A protein surface that mixes exposed hydrocarbon with charged groups poses a double problem: a binder must cover the greasy side chains without leaving their polar neighbours stripped of water and unpaired. Such a site lay on a response regulator transcription factor from Chitinophaga, and a 94-residue minibinder was varied against it. Every structure described here, and every gain, loss or lack of change, was computed rather than measured.

Target sequence: MKRILVIEDDLLMIHVVELIIQKEGHHADLAYNGKEAAMLLGTYDYDLVIADLKLPFPYLDDLSAQLRNQRARRPMPVILVLPAYFVMDSISSWFGMEAEEIIIRPFSPVELTSKIQALLN

Starting binder: MSEEEKKKEIIEFVKENIEKVKDKIKKFAEKLAEFFPDDEELAEEAKKISGEEYDLSNEELVEAMKELLEKLGDDFLEIFLKTVKDLEDKLKNQ

Predicted complex (target, then binder):
Amino acid sequence: MKRILVIEDDLLMIHVVELIIQKEGHHADLAYNGKEAAMLLGTYDYDLVIADLKLPFPYLDDLSAQLRNQRARRPMPVILVLPAYFVMDSISSWFGMEAEEIIIRPFSPVELTSKIQALLN
Amino acid sequence: MSEEEKKKEIIEFVKENIEKVKDKIKKFAEKLAEFFPDDEELAEEAKKISGEEYDLSNEELVEAMKELLEKLGDDFLEIFLKTVKDLEDKLKNQ
Repeated sequence: MKRILVIEDDLLMIHVVELIIQKEGHHADLAYNGKEAAMLLGTYDYDLVIADLKLPFPYLDDLSAQLRNQRARRPMPVILVLPAYFVMDSISSWFGMEAEEIIIRPFSPVELTSKIQALLN
Repeated sequence: MSEEEKKKEIIEFVKENIEKVKDKIKKFAEKLAEFFPDDEELAEEAKKISGEEYDLSNEELVEAMKELLEKLGDDFLEIFLKTVKDLEDKLKNQ
């Protein structure tokens, strides 16, 4: 069993992602905003982060700094979920690193499951 | 919790909070259909809730919600139940 952080402000989608994670046999912690994500990143070590960014995303710089701090201490892959209009080349500057996987909204449960499996095997 | 118990709890929440949650419920139905685009029944029922003709009475919205919930499988009922519980918690903290 792995521990996965879900960062998602949509009250419906956060539970859709939680169900997908649970069906893969993992534990999901839920962060509805960047403040909750920071608290959880300071409390637990995560095996994977799934970050669903919706533009405009207030305090993106604060979230990326928190993720960089965790990744500086140990490996923690990131799946980044983005809208179809997003310019991919600007993503790495936001985290100071490349995300391991990118998912473009809208996506299917199968697509998310495949990415989780690829990163946690 | 049985599927019928989940449906009942969701509907009771919507009825009790209809004026505060009406627009949120319409958005939830729309997003659920977008996530599962190949589910034609889900898309059809969601359009009844989120449709552009928004002079639905509160009673009409509740009936459309009942029809949507009848089409959902247990996994989706669980997701919707958790979503309304989150919304209920946010309303209590206002």

The binder presented helices 1 and 4 to a hydrophobic patch that included target L11, L12, M13, V16 and L19, bordered by target D10, H15, E18 and K23. Each mutant was compared with the reference, the best design up to that point, and its substitutions were kept only if it did better.

The first mutant, F28→W + F35→V, altered helix 1, where F28 touched target L12 and F35 spread across target M13, V16, I20, F107 and P109. Judged against the reference, it conferred essentially no change in predicted binding. W28 still met target L12, while V35 reached only target M13 and P109. The ring at 35 seemed dispensable, unless the larger tryptophan compensated for it.

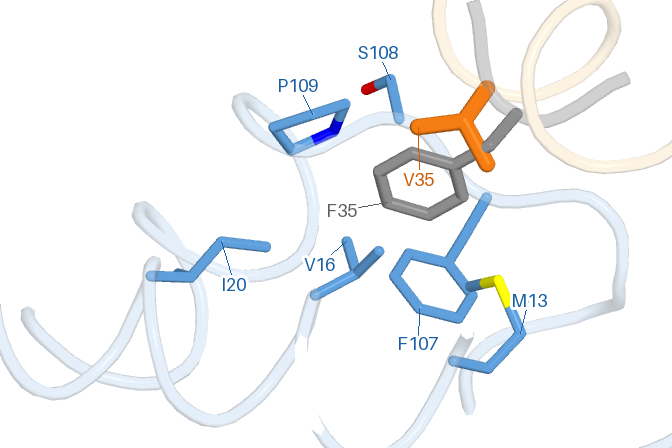
F35→V beside target M13, V16, F107 and P109, with the old side chain gray, the new one orange and target residues blue. Throughout, dashed lines are the polar contacts of just the one model drawn; a bond that most other predictions lack is treated as absent in the text.

In K31→G + I79→K, the original lysine formed a salt bridge with target D10, and the isoleucine, on helix 4, lay against target H15, V16 and L19. Following these substitutions, the complex showed greatly impaired predicted binding and could not be modelled reliably. Burying a charge at 79 was a plausible cause, although glycine could also have weakened helix 1.

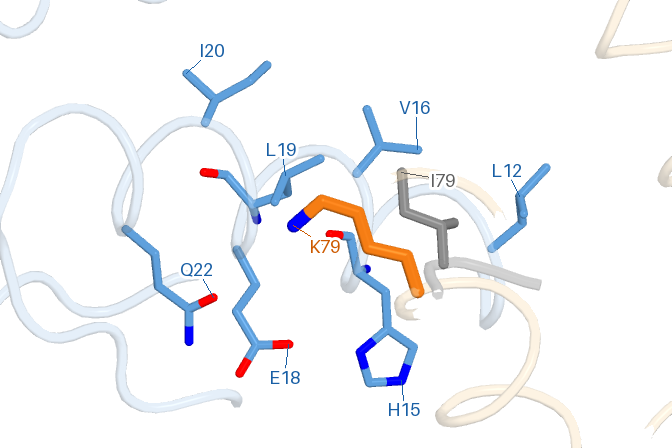
I79→K, overlaid on the reference pose, near target H15, V16 and L19.

L32→K + F36→V replaced a helix 1 leucine resting on target L12 and a loop phenylalanine resting on target P109. When the pair was introduced, the prediction was much looser binding. No dependable arrangement emerged. Lysine probably suited the hydrocarbon surface poorly, but its effect could not be separated from loss of the ring.

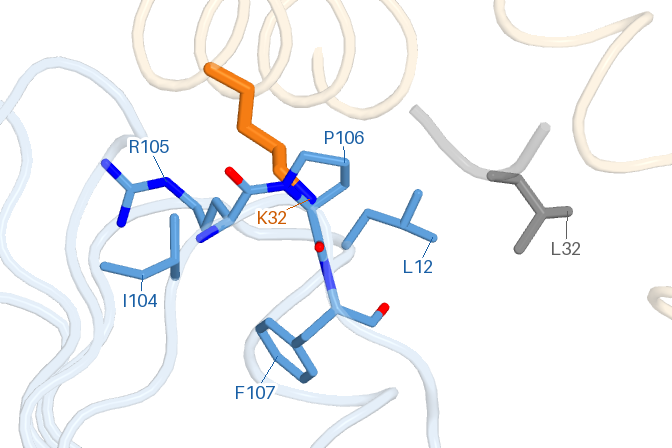
L32→K, overlaid on the reference pose, near target L12 and F107.

D86→R changed a helix 4 aspartate that touched target L11 and hydrogen-bonded to target H15 and Y32. Against the reference, it conferred sharply diminished predicted binding, leaving the binder's placement uncertain. A short carboxylate accepts hydrogen bonds, whereas arginine is long and donates them, so both reach and chemistry were probably mismatched.

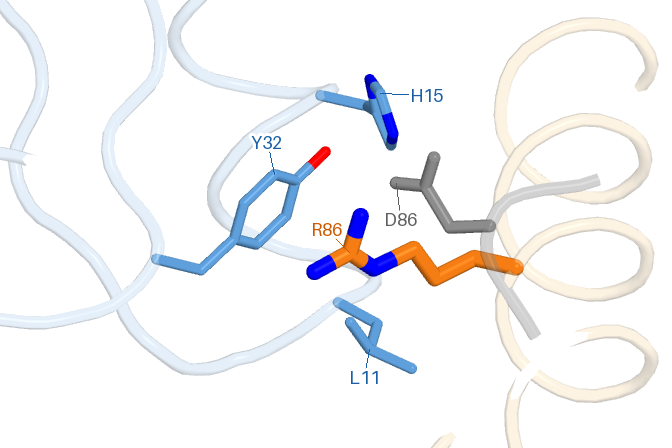
D86→R beside target L11, H15 and Y32.

K82→S shortened a helix 4 lysine that lay along target H15 and paired with target E18. The modelled complex showed impaired binding. Serine still touched target H15, but the salt bridge was gone, and binder D86 no longer packed against target Y32. The charge pair appeared to be useful.

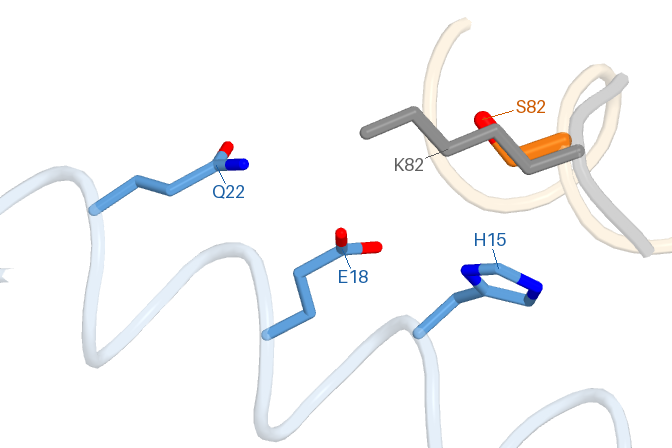
K82→S beside target H15, E18 and Q22.

K82→V placed a branched hydrocarbon at the same position, beside target H15 and E18. Its introduction gave far looser predicted binding, with no trustworthy structure. Like serine, valine could not supply the salt bridge, but the contacts did not explain why it fared worse.

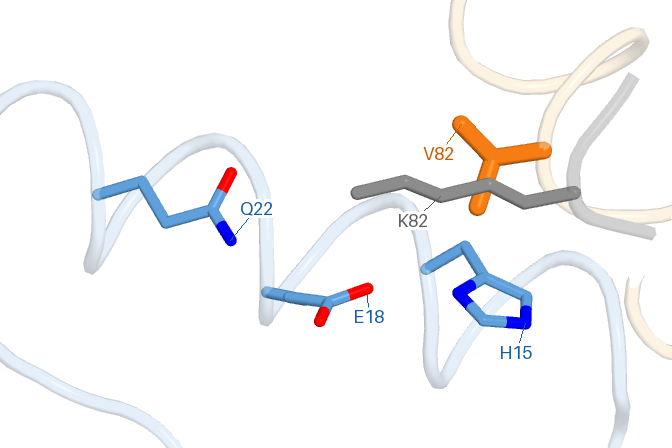
K82→V beside target H15, E18 and Q22.

D75→T + D86→L removed two carboxylates from helix 4. D75 had touched target L19 and paired with target K23, while D86 had bonded to target H15 and Y32. Relative to the reference, the pair conferred greatly diminished predicted binding and no settled geometry. This agreed with a need for aspartate at 86, although the change at 75 may have contributed.

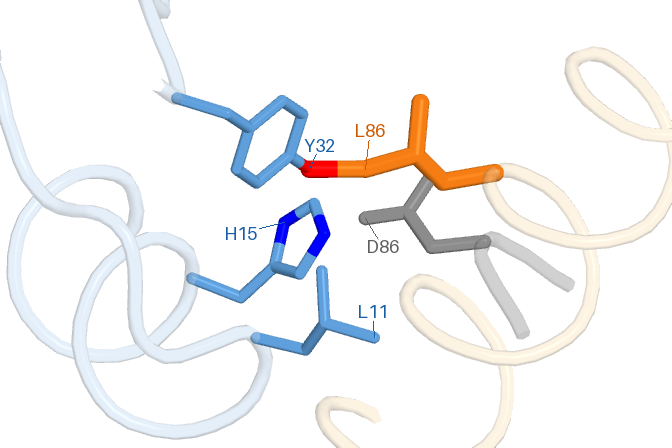
D86→L beside target L11, H15 and Y32.

L32→K + I79→Y replaced the aliphatic side chains covering target L12 and target H15, V16 and L19, respectively. Afterwards, the complex showed severely impaired predicted binding, and its contacts could not be assigned. Tyrosine may have crowded the target helix, but the lysine, shared with an earlier poor mutant, could have been enough.

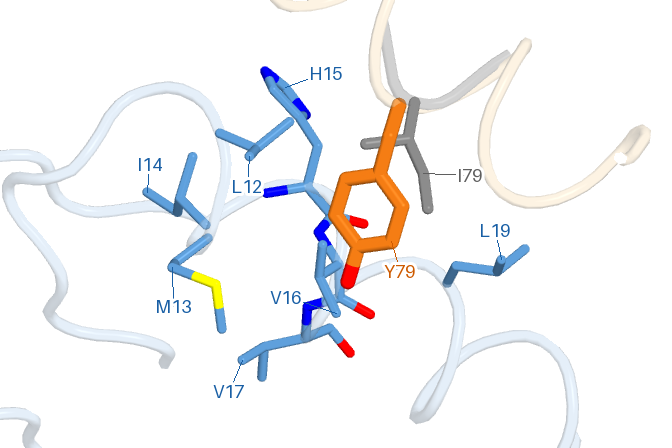
I79→Y, overlaid on the reference pose, near target H15, V16 and L19.

I79→V trimmed one carbon from the side chain facing target H15, V16 and L19. When it was introduced, tighter binding was predicted, and this mutant became the reference. Valine kept the same partners, and binder F76 gained contact with target L19. A smaller hydrophobic group perhaps let helix 4 settle more comfortably, consistent with the poor showing of the mutants carrying lysine or tyrosine here.

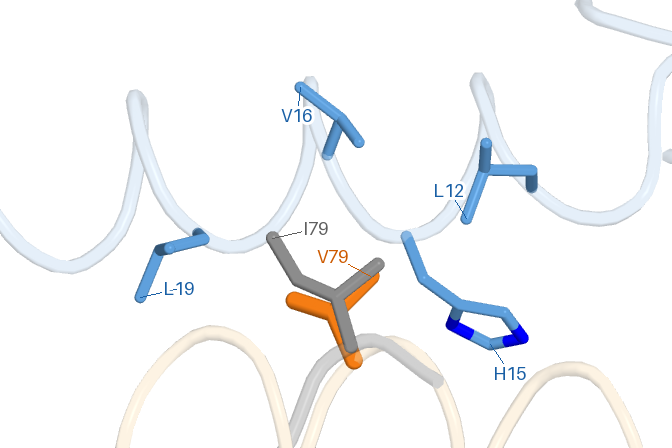
I79→V beside target L12, H15, V16 and L19.

K90→R exchanged a helix 4 lysine that leaned on target L11. Judged against the new reference, it conferred no appreciable change in computed binding. Arginine made the same contact, suggesting that either long, flexible side chain could serve.

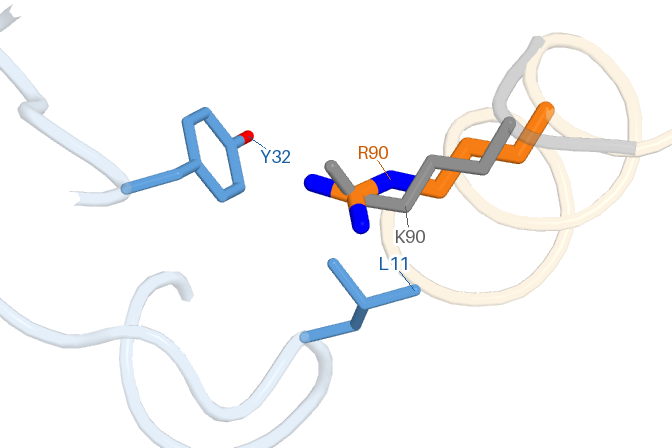
K90→R beside target L11 and Y32.

K31→N put a neutral amide in place of the helix 1 lysine paired with target D10. Following the substitution, the modelled complex showed roughly unchanged binding. Asparagine hydrogen-bonded to target D10 and touched target M13, while binder F80 reached target L12. These contacts may have offset the lost salt bridge.

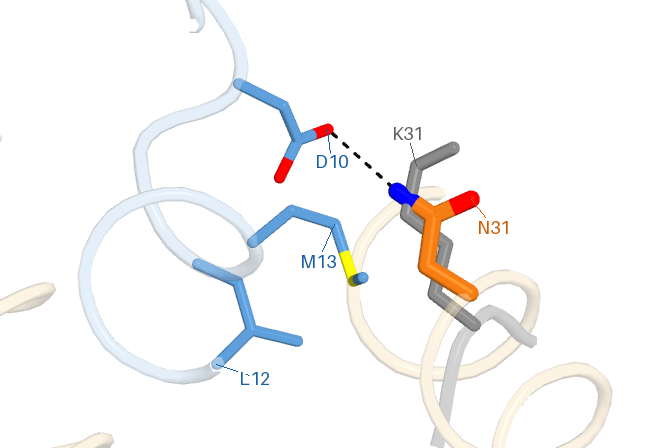
K31→N beside target D10, L12 and M13.

F35→M + F76→L removed two rings, one on helix 1 spanning target M13, V16, I20, F107 and P109, the other on helix 4 against target V16 and L19. Introducing them together gave tighter predicted binding, and both joined V79 in the reference. M35 retained target M13 and F107, while L76 only grazed target L19. The sparser contacts did not explain the gain. Relief of crowding was possible, but neither substitution could be credited alone.

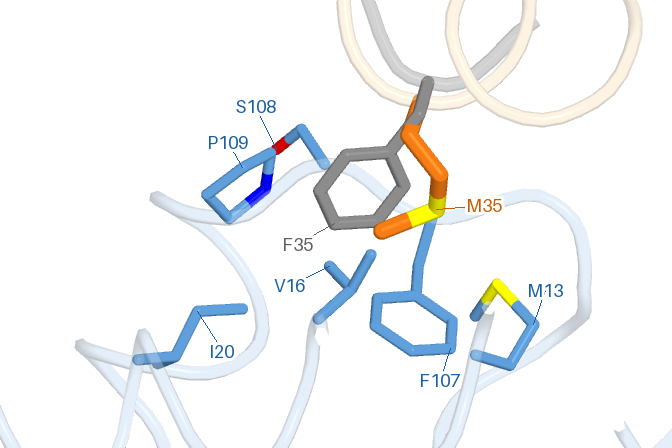
F35→M beside target M13, V16, F107 and P109.

K24→E + F80→L changed residues on helices 1 and 4 that had no persistent contact with the target. Compared with the updated reference, the pair conferred no real change in predicted binding. E24 stayed clear, L80 brushed target L12, and binder F28 lost a contact with target L11. Both substituted positions seemed peripheral.

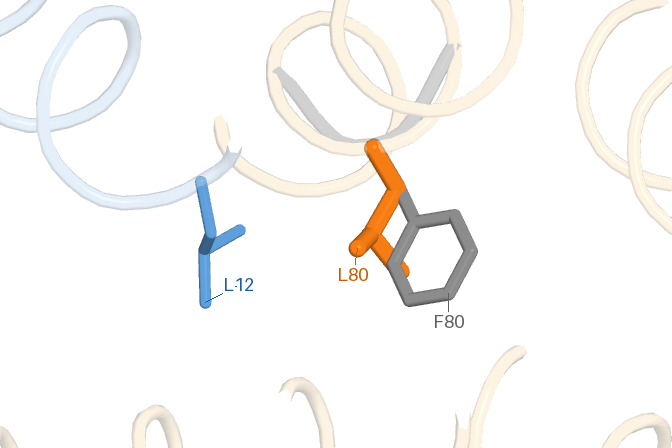
F80→L beside target L12.

K31→N + E44→K combined replacement of the lysine paired with target D10 and a charge reversal on helix 2, outside the interface. The complex showed practically unchanged predicted binding. N31 again bonded to target D10 and met target M13, binder M35 reached target V16, and K44 found no lasting partner. Asparagine again appeared an adequate alternative.

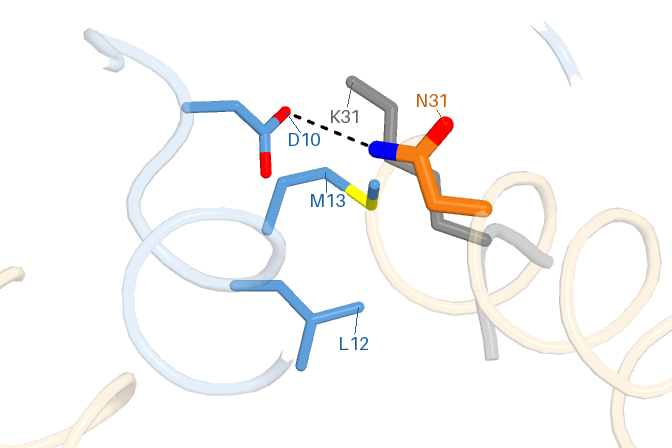
K31→N beside target D10, L12 and M13.

K82→Y + T83→M altered neighbours on helix 4. The lysine had engaged target H15 and E18, while the threonine had nestled against target L11 and L12 and hydrogen-bonded to the backbone of the former. With the pair introduced, much looser binding was predicted, and the binder could not be placed with confidence. Added bulk and loss of both polar links were likely causes, though the role of T83 was not isolated.

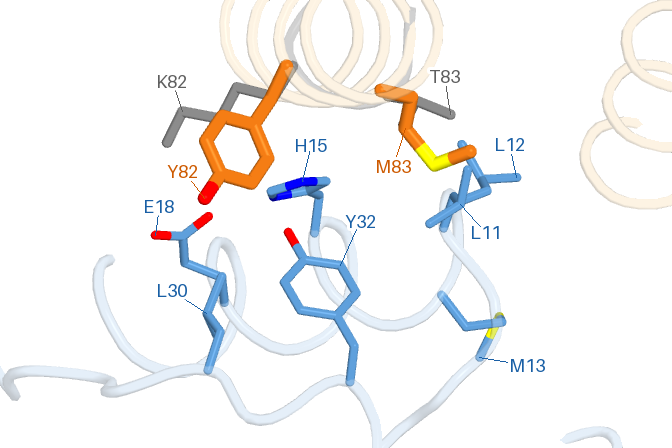
K82→Y + T83→M, overlaid on the reference pose, near target L11, L12, H15 and E18.

L32→M + L87→Y replaced a helix 1 leucine touching target L12 and a helix 4 leucine touching target L11. Judged against the reference, it conferred diminished predicted binding. Each new residue kept its partner, and binder M35 gained target V16 while binder F28 lost target L11. The original leucines perhaps fitted these surfaces better, but either substitution could have been responsible.

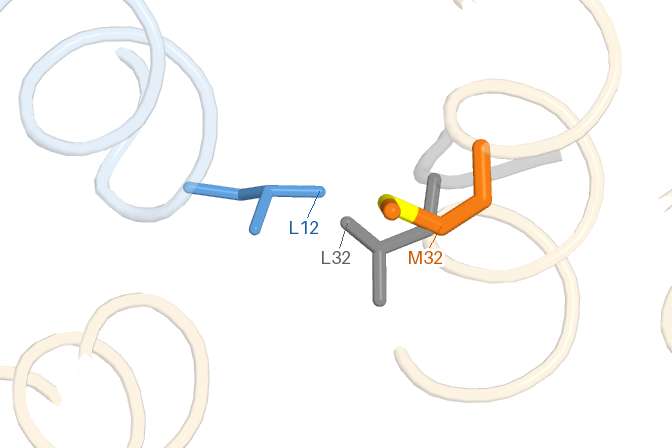
L32→M beside target L12.

The best design overall therefore carried F35→M + F76→L + I79→V. It was predicted to bind better than the starting binder, and its interface was modelled with confidence.

Final binder: MSEEEKKKEIIEFVKENIEKVKDKIKKFAEKLAEMFPDDEELAEEAKKISGEEYDLSNEELVEAMKELLEKLGDDLLEVFLKTVKDLEDKLKNQ

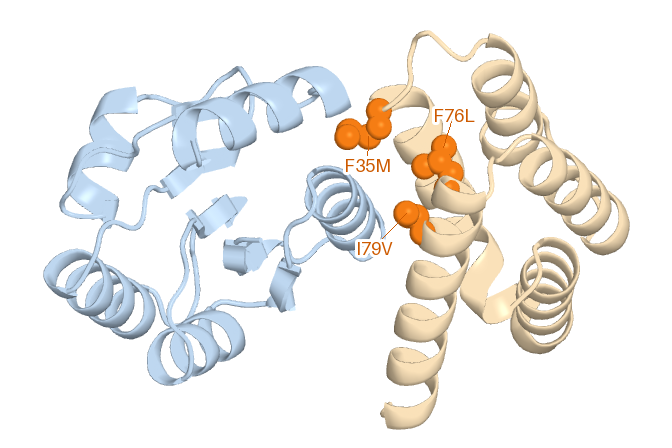
The final complex, with the target pale blue, the binder pale orange and the side chains changed by F35→M + F76→L + I79→V as orange spheres.

Taken together, the predictions favored hydrophobic side chains of moderate size, framed by specific polar contacts. Binder F28, L32 and L87 covered target L11 and L12, F36 met target P109, and a compact valine at 79 suited target H15, V16 and L19. Methionine at 35 and leucine at 76 were preferred, as a pair, to two phenylalanines. The best-supported polar choices were aspartate at 86 for target H15 and Y32, and lysine at 82 for target E18. Binder D75 and T83 also seemed worth keeping, though neither was changed alone. Position 31 accepted lysine or asparagine opposite target D10, and position 90 accepted lysine or arginine. The predictions argued against giving up the polar partners at 82 and 86 and, on the weaker evidence of double mutants, against lysine at 32 or 79 and tyrosine at 79 or 87.